Side-chain swaps in a minibinder against an anti-sigma factor antagonist

The target was an anti-sigma factor antagonist from an Anaerolineales bacterium.

Target sequence: MDIQIKQIDNIIIAHISGELNQKTSPALQERLIPLIQPDCKILLEMSNLSSLSSAGLRILLLLYRQINAGQGQVVLAGLTEMVEDTMSITGFLTFFTAYKTLDEGIAALRHNLIT

Starting binder sequence: MKRIRIIVKDGFIIIKSKDEIYIVFLDNADEGFEEVKKIAKELIKEGYTEIIFESEDGNRKITVPKEEVADTLDVMKEVYGIRKKNFEVLIRKN

Folding the sequences together gives this model.
């Protein structure tokens, strides 16, 4: 699993690639938790994420809770079919808005859209 | 075929095996999700090795490794609890 962090304006973009499971989730948590600040805007670009296990879901839930606690916003972009199905069935897409493209996710965060 | 289908509905979960259908209501989410875990565990012990979680409309399906089924259900329980908490807040404001 690899994570590349970029910033455009006040939006932090995390490109997540590989597999998110019990072995890789601690590294994701370690890289993303320090980025969470009050009123932060975070986009998780996941077009290269091939696998999402229950451990990965737990880290995403942790991120959601911490971002929300600080009145921040988090959106997803580029979900693969497998990851999208996992998140849909487990109920995660009721809390995470997913966009087809990175640009749509950026636009949503710039316009302060909450879904 | 040794397949379990766990079908996620709003407010209840259906578990289908070859010969049996279980319906678990989530009025008490802690008890409901624990009951789903018990049923799945017993079916896995009986030799059911393919565990499929399905959306309500059947259009989305994922295969979950048997060793991850309990944790997957626990995460779903937490998500379910967040949804209920948000609903309670809205009622109080009205």
């Amino acid at each position: 699993m690899d994570i590349q962090i970029k910033q455009i304006d006040n939006i932090i973009i995390a490109h997540i690639s590989g597999e998110l499971n019990q072995k890789t989730s601690p590294a994701l948590q370690e890289r993303l938790i320090p980025l969470i600040q009050p009123d932060c805007k975070i986009l998780l670009e996941m077009s290269n994420l091939s696998s999402l296990s229950s451990a990965g879901l737990r880290i995403l839930l942790l991120l959601y809770r911490q971002i929300n606690a600080g009145q921040g916003q988090v959106v997803l972009a580029g979900l693969t079919e497998m990851v999208e199905d996992t998140m849909s069935i487990t109920g995660f897409l009721t809390f995470f808005t997913a966009y087809k493209t990175l640009d749509e996710g950026i636009a949503a965060l710039r316009h302060n859209l909450i879904t | 075929m040794k397949r379990i289908r766990i079908i996620v509905k709003d407010g209840f979960i259906i578990i289908k095996s070859k010969d049996e259908i279980y319906i678990v209501f989530l009025d008490n989410a802690d008890e409901g999700f624990e009951e789903v875990k018990k049923i799945a565990k017993e079916l896995i012990k009986e030799g059911y090795t393919e565990i499929i979680f399905e959306s309500e409309d059947g259009n989305r399906k994922i295969t979950v490794p048997k060793e991850e089924v309990a944790d997957t259900l626990d995460v779903m329980k937490e998500v379910y609890g967040i949804r209920k908490k948000n609903f309670e807040v809205l009622i109080r404001k009205n």

All structures were modelled, and each gain, loss or retention of binding was computed rather than measured.

The first mutant carried asparagine in place of Arg83, in the binder's second helix, and its predicted binding was improved over the starting design. The arginine had only grazed the target's Phe95. The shorter asparagine lay against the target's Thr94 and formed hydrogen bonds with that residue and with the backbone of Gly91. A compact amide probably suited these nearby polar groups better than a long, charged side chain did. This mutant became the reference, the design on which further swaps were made and against which they were judged.

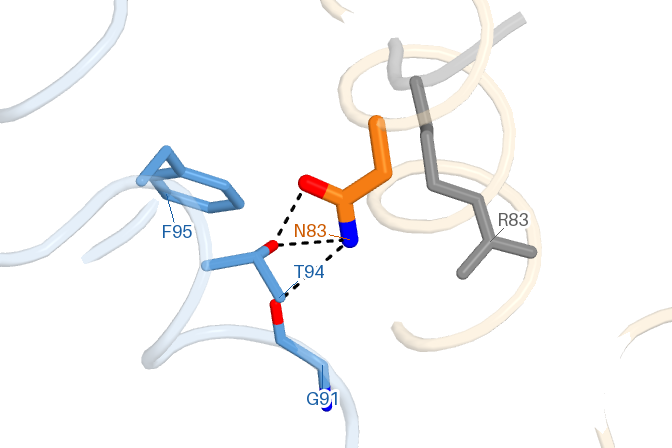
Asparagine (new side chain, orange) in place of binder Arg83 (old side chain, gray), with the target's Gly91, Thr94 and Phe95 (blue). Throughout, dashed lines are the polar contacts of just the one model drawn; the text goes by what most predictions agree on, which may be fewer bonds.

Methionine in place of Ile82, in the same helix, gave a poorer predicted binder. Isoleucine had rested against the target's Arg65 and Phe95, whereas methionine kept Phe95 and exchanged Arg65 for Leu61 and Tyr64. Next door, the binder's Asn83 lost its hydrogen bond to the target's Gly91 backbone. The longer, more flexible side chain may have unsettled this stretch of helix, and the swap was dropped.

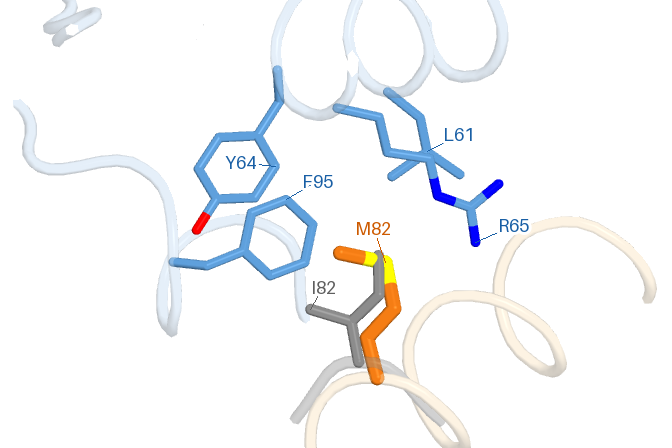
Methionine in place of binder Ile82, with the target's Leu61, Tyr64, Arg65 and Phe95.

With serine in place of Phe53, in the binder's fourth strand, predicted binding was greatly reduced. Both side chains made only slight contact with the target's Ile89, so the interface contacts did not explain the loss. One possibility was that the large aromatic ring supported the binder's own fold in a way that a small polar residue could not. The reference kept its phenylalanine.

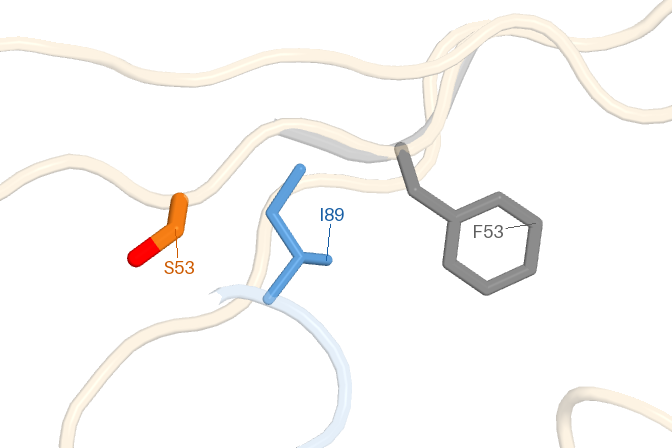
Serine in place of binder Phe53, with the target's Ile89 and the old binder superimposed on the new pose.

Threonine in place of Met76, in the second helix, made a much poorer predicted binder. Methionine had lain against the target's Thr90, which threonine scarcely reached, and the binder's Arg60 also lost its hydrogen bond to the target's Ser88. The site appeared to favor a long nonpolar side chain over a short polar one. Threonine also branches at its beta carbon, a shape that helices accommodate less readily. Met76 was retained.

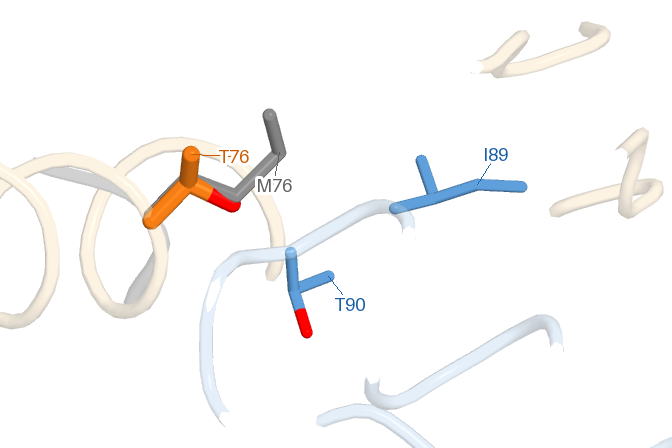
Threonine in place of binder Met76, with the target's Ile89 and Thr90.

The next mutant had asparagine in place of Arg60, in a binder loop, and predicted binding was sharply reduced. Arginine had stretched along the target's Glu84, Asp85, Ser88 and Ile89, forming salt bridges with the acidic residues and a hydrogen bond with the serine. Asparagine managed only a hydrogen bond to Asp85 and contact with Ile89. It lacked both the reach and the positive charge that seemed to suit this acidic patch, and it was not kept.

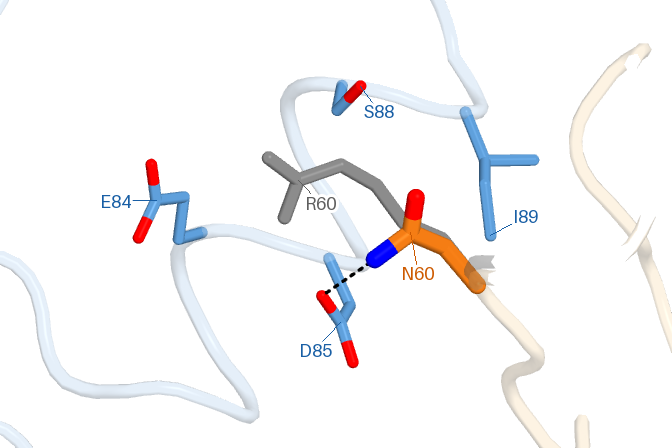
Asparagine in place of binder Arg60, with the target's Glu84, Asp85, Ser88 and Ile89.

Glutamine in place of Asp71, in the second helix, lowered predicted binding by a wide margin. Aspartate had nestled against the target's Ser54 and Arg58, with a hydrogen bond to the former and a salt bridge to the latter. Glutamine preserved only the hydrogen bond. The binder's Glu68 gained its own bond to the target's Ser54, but this apparently did not make up for losing the close, charged contact with Arg58. Aspartate stayed.

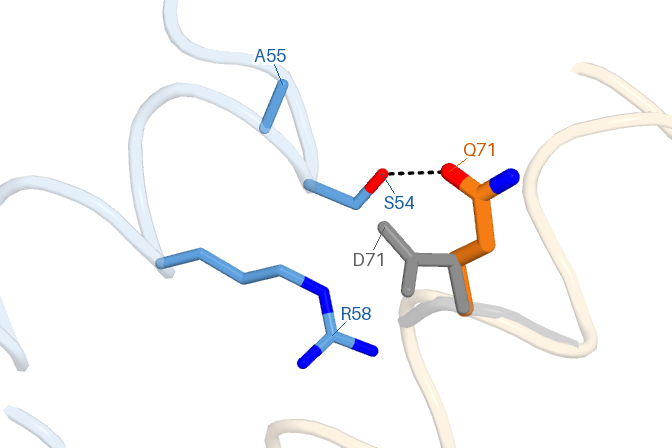
Glutamine in place of binder Asp71, with the target's Ser54, Ala55 and Arg58.

Predicted binding was essentially unchanged with glutamate in place of Asp74, further along that helix. Either acid merely brushed the target's Arg58, so the swap conserved the charge and added length without creating a firm contact. The binder's Asn83 lost its hydrogen bond to the target's Thr94 at no evident cost. The reference remained as it was.

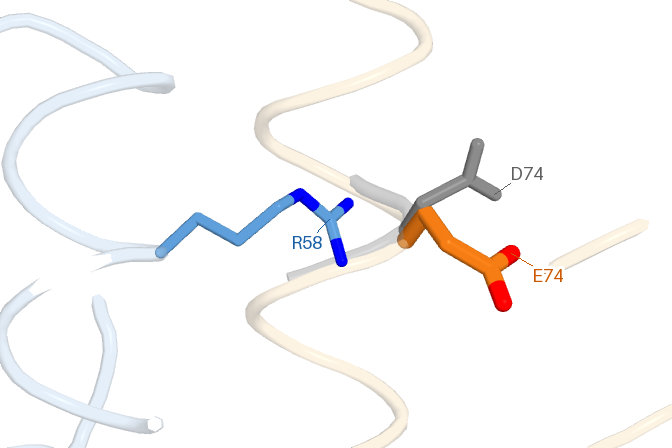
Glutamate in place of binder Asp74, with the target's Arg58.

A mutant with arginine in place of Glu68, also in the second helix, was a far poorer predicted binder. Glutamate had sat at the fringe of the interface, lightly touching the target's Ser53 and Ser54. The mutant could not be placed reliably on the target, so its contacts offered no explanation. Reversing a charge on the helix that faced the target's Arg58 might have been unfavorable, but this remained conjecture. The swap was discarded.

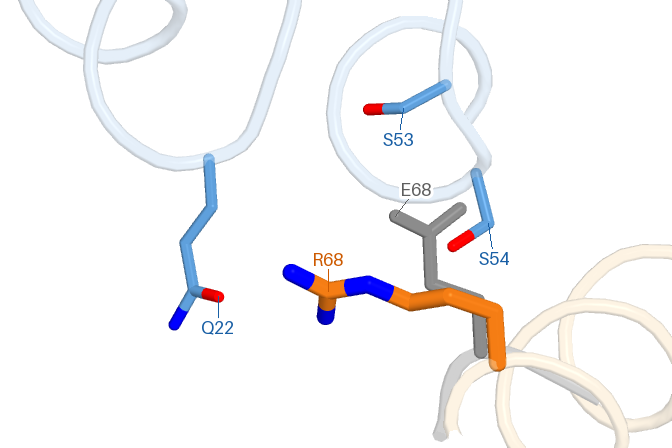
Arginine in place of binder Glu68, in an uncertain pose, with the target's Gln22, Ser53 and Ser54.

Lysine in place of Glu78, on the same helix, strongly reduced predicted binding. Glutamate had formed salt bridges with the target's Arg58 and Arg65 while leaning on Leu61. Lysine still touched Leu61 but brought a positive charge close to Arg58, and the binder's Asn83 lost its bond to the target's Gly91 backbone. Repulsion between like charges was the most plausible cause, and the reference kept Glu78.

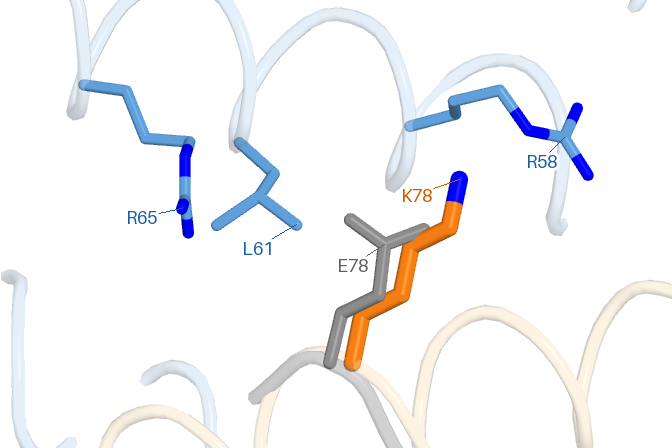
Lysine in place of binder Glu78, with the target's Arg58, Leu61 and Arg65.

Glutamine in place of the loop residue Arg60 yielded a poorer predicted binder, though the loss was smaller than with asparagine. Glutamine formed hydrogen bonds with the target's Asp85 and Ser88 and lay against Asp85 and Ile89, but it missed Glu84 and could make no salt bridge. Comparing the amides suggested that extra length recovered part of arginine's contribution, while the rest probably required its charge and full reach. Arg60 was retained.

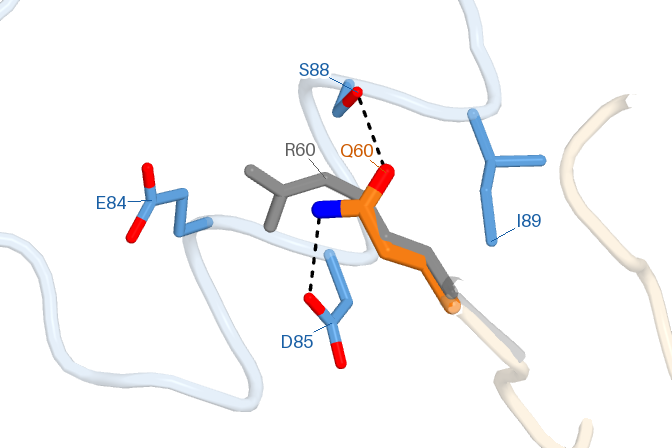
Glutamine in place of binder Arg60, with the target's Glu84, Asp85, Ser88 and Ile89.

With alanine in place of Val79, in the second helix, predicted binding was improved. Although smaller, alanine touched the same target residues as valine: Gly91, Phe92 and Phe95. Around it, the binder's Val75 gained contact with the target's Leu57, and the binder's Ile82 with the target's Tyr64, while Asn83 of the binder gave up its hydrogen bond to the target's Thr94. Trimming the side chain may have let the helix settle more snugly on this largely nonpolar surface, and alanine also favors helical structure. This mutant, carrying both Ala79 and Asn83, became the reference.

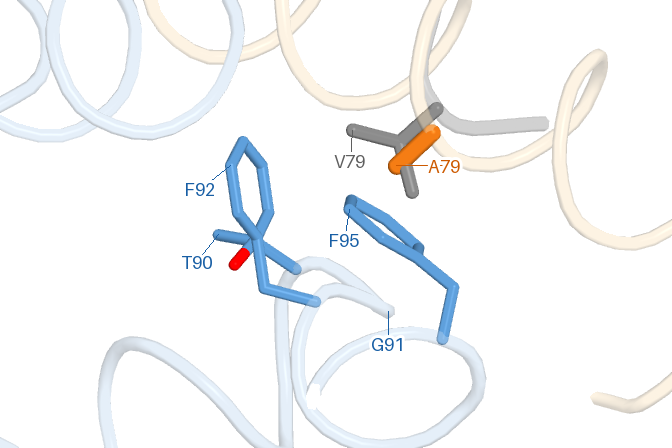
Alanine in place of binder Val79, with the target's Thr90, Gly91, Phe92 and Phe95.

Valine in place of Met76 reduced predicted binding relative to the new reference. Like methionine, valine rested against the target's Thr90, but the binder's Arg60 lost its hydrogen bond to the target's Ser88. The penalty was milder than threonine had incurred in the earlier reference, consistent with a preference for nonpolar character. Both replacements were short and beta-branched, however, which suggested that methionine's length or its ease in a helix mattered too. Methionine stayed.

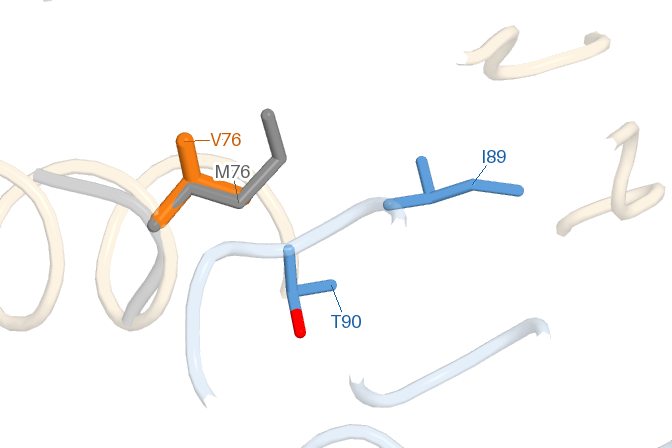
Valine in place of binder Met76, with the target's Ile89 and Thr90.

Tyrosine in place of Phe53, in the binder's fourth strand, gave a poorer predicted binder. Contact with the target's Ile89 remained marginal, while elsewhere the binder's Asp71 lost its salt bridge to the target's Arg58. The effect therefore seemed indirect. Since tyrosine cost less than serine had, the position may have needed a bulky ring, preferably one without a polar hydroxyl group. The swap was not adopted.

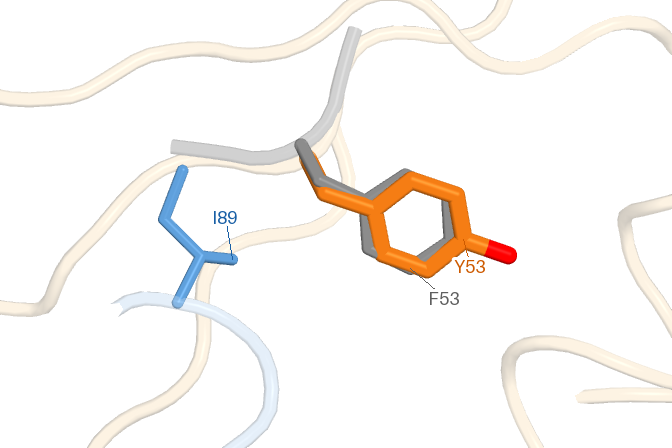
Tyrosine in place of binder Phe53, with the target's Ile89.

Proline in place of Asp10, in a binder loop, left predicted binding about the same. Neither residue made lasting contact with the target, and the loop apparently tolerated proline's rigid ring. The hydrogen bond from the binder's Arg60 to the target's Ser88 disappeared here as well, suggesting that its loss alone did not account for the results at binder position 76. The reference was unaltered.

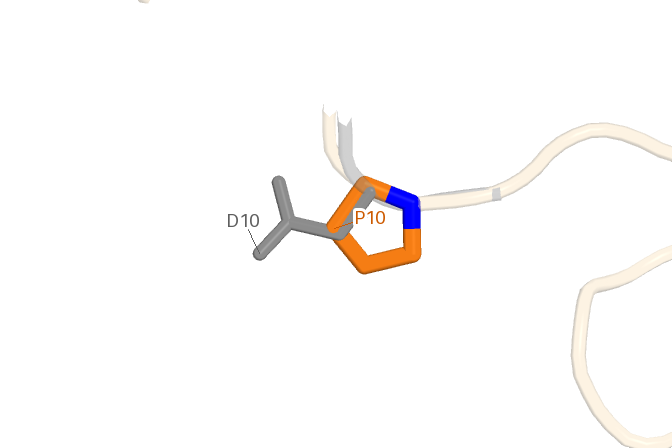
Proline in place of binder Asp10, with no target residue near enough to show.

In the same loop, aspartate in place of Gly11 made no appreciable difference to predicted binding. The position had no persistent contact with the target before or after the swap, so the added negative charge had no partner there to attract or repel. Glycine was kept.

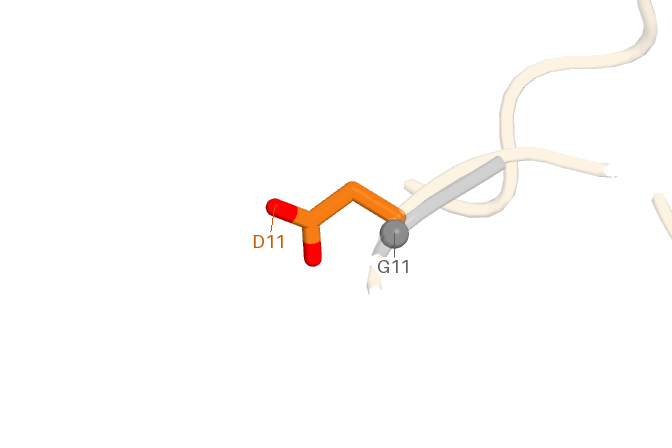
Aspartate in place of binder Gly11, with no target residue within drawing range.

The mutant with threonine in place of Ser17, another binder loop residue, was about as good a predicted binder as the reference. The swap preserved a hydroxyl group and added a methyl group, but neither side chain engaged the target steadily. It was not carried forward.

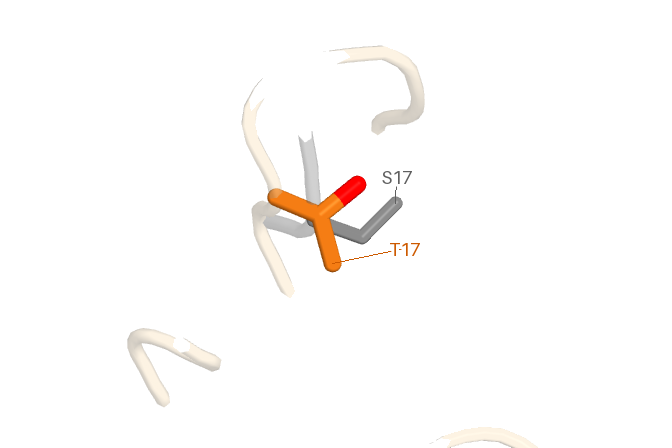
Threonine in place of binder Ser17, with no target residue close by.

Valine in place of Ile82, in the second helix, left predicted binding effectively unchanged. Valine maintained isoleucine's contacts with the target's Tyr64 and Phe95, although the binder's Ala79 lost touch with the target's Gly91. Set beside the earlier methionine mutant, this suggested that a compact, branched nonpolar residue fitted these aromatic rings better than a long, flexible one. Ile82 remained in the reference.

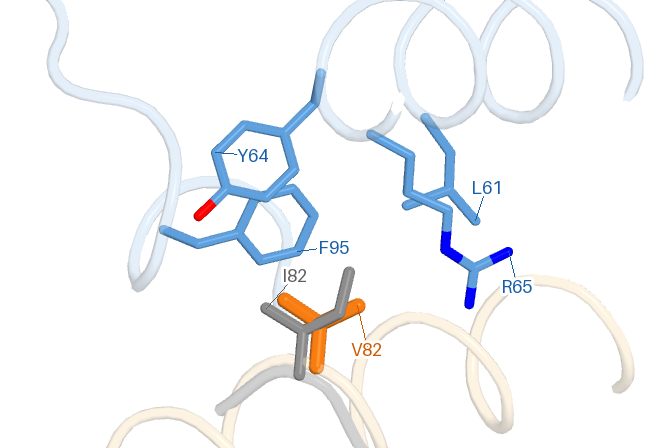
Valine in place of binder Ile82, with the target's Leu61, Tyr64, Arg65 and Phe95.

With isoleucine in place of Glu78, on that helix, predicted binding stayed at about the reference level. In this reference, glutamate lay against the target's Leu61 and formed a salt bridge with Arg65. Isoleucine kept the Leu61 contact without the bridge, and the binder's Ile82 lost contact with the target's Tyr64. A negative charge thus seemed dispensable here, perhaps because nonpolar contact could compensate, which supported repulsion as the reason for lysine's penalty. The swap was not taken up.

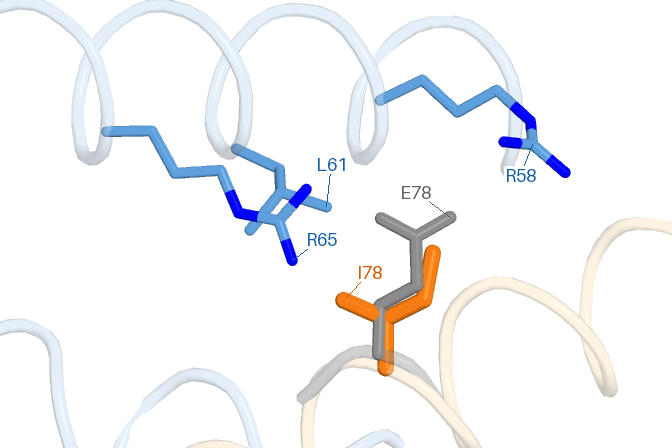
Isoleucine in place of binder Glu78, with the target's Arg58, Leu61 and Arg65.

The best design overall carried alanine in place of Val79 and asparagine in place of Arg83. It was a far better predicted binder than the starting design, and its interface was modelled with confidence.

Final binder sequence: MKRIRIIVKDGFIIIKSKDEIYIVFLDNADEGFEEVKKIAKELIKEGYTEIIFESEDGNRKITVPKEEVADTLDVMKEAYGINKKNFEVLIRKN

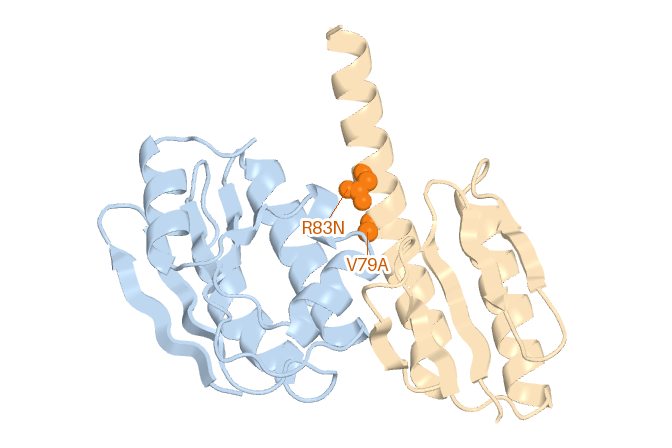
The final complex, with the target in pale blue, the binder in pale orange and the side chains that differed from the start as orange spheres.

Taken together, the predictions favored a binder that laid a helix across the target's nonpolar surface and matched the charges on either side. On that helix, they favored small alanine at position 79 against the target's Gly91, Phe92 and Phe95, a long nonpolar methionine at 76 against Thr90, and isoleucine or valine at 82 against Tyr64 and Phe95. Asparagine at binder position 83 supplied a short hydrogen-bond partner for the target's Gly91 backbone. The binder's Val75, against the target's Leu57, Arg58 and Phe92, and its Ile62, against the target's Asp85, Thr86 and Ile89, completed the interface, though neither was varied.

Among the charged residues, the predictions favored binder Arg60 opposite the target's Glu84 and Asp85, and binder Asp71 opposite the target's Ser54 and Arg58, while binder position 78 accepted either glutamate or isoleucine. They argued against neutral amides at binder positions 60 and 71, positive charge at 68 or 78, short branched residues at 76, methionine at 82, and serine or tyrosine for the binder's Phe53, despite its slight contact with the target. The swaps tried at binder positions 10, 11, 17 and 74 offered no predicted advantage.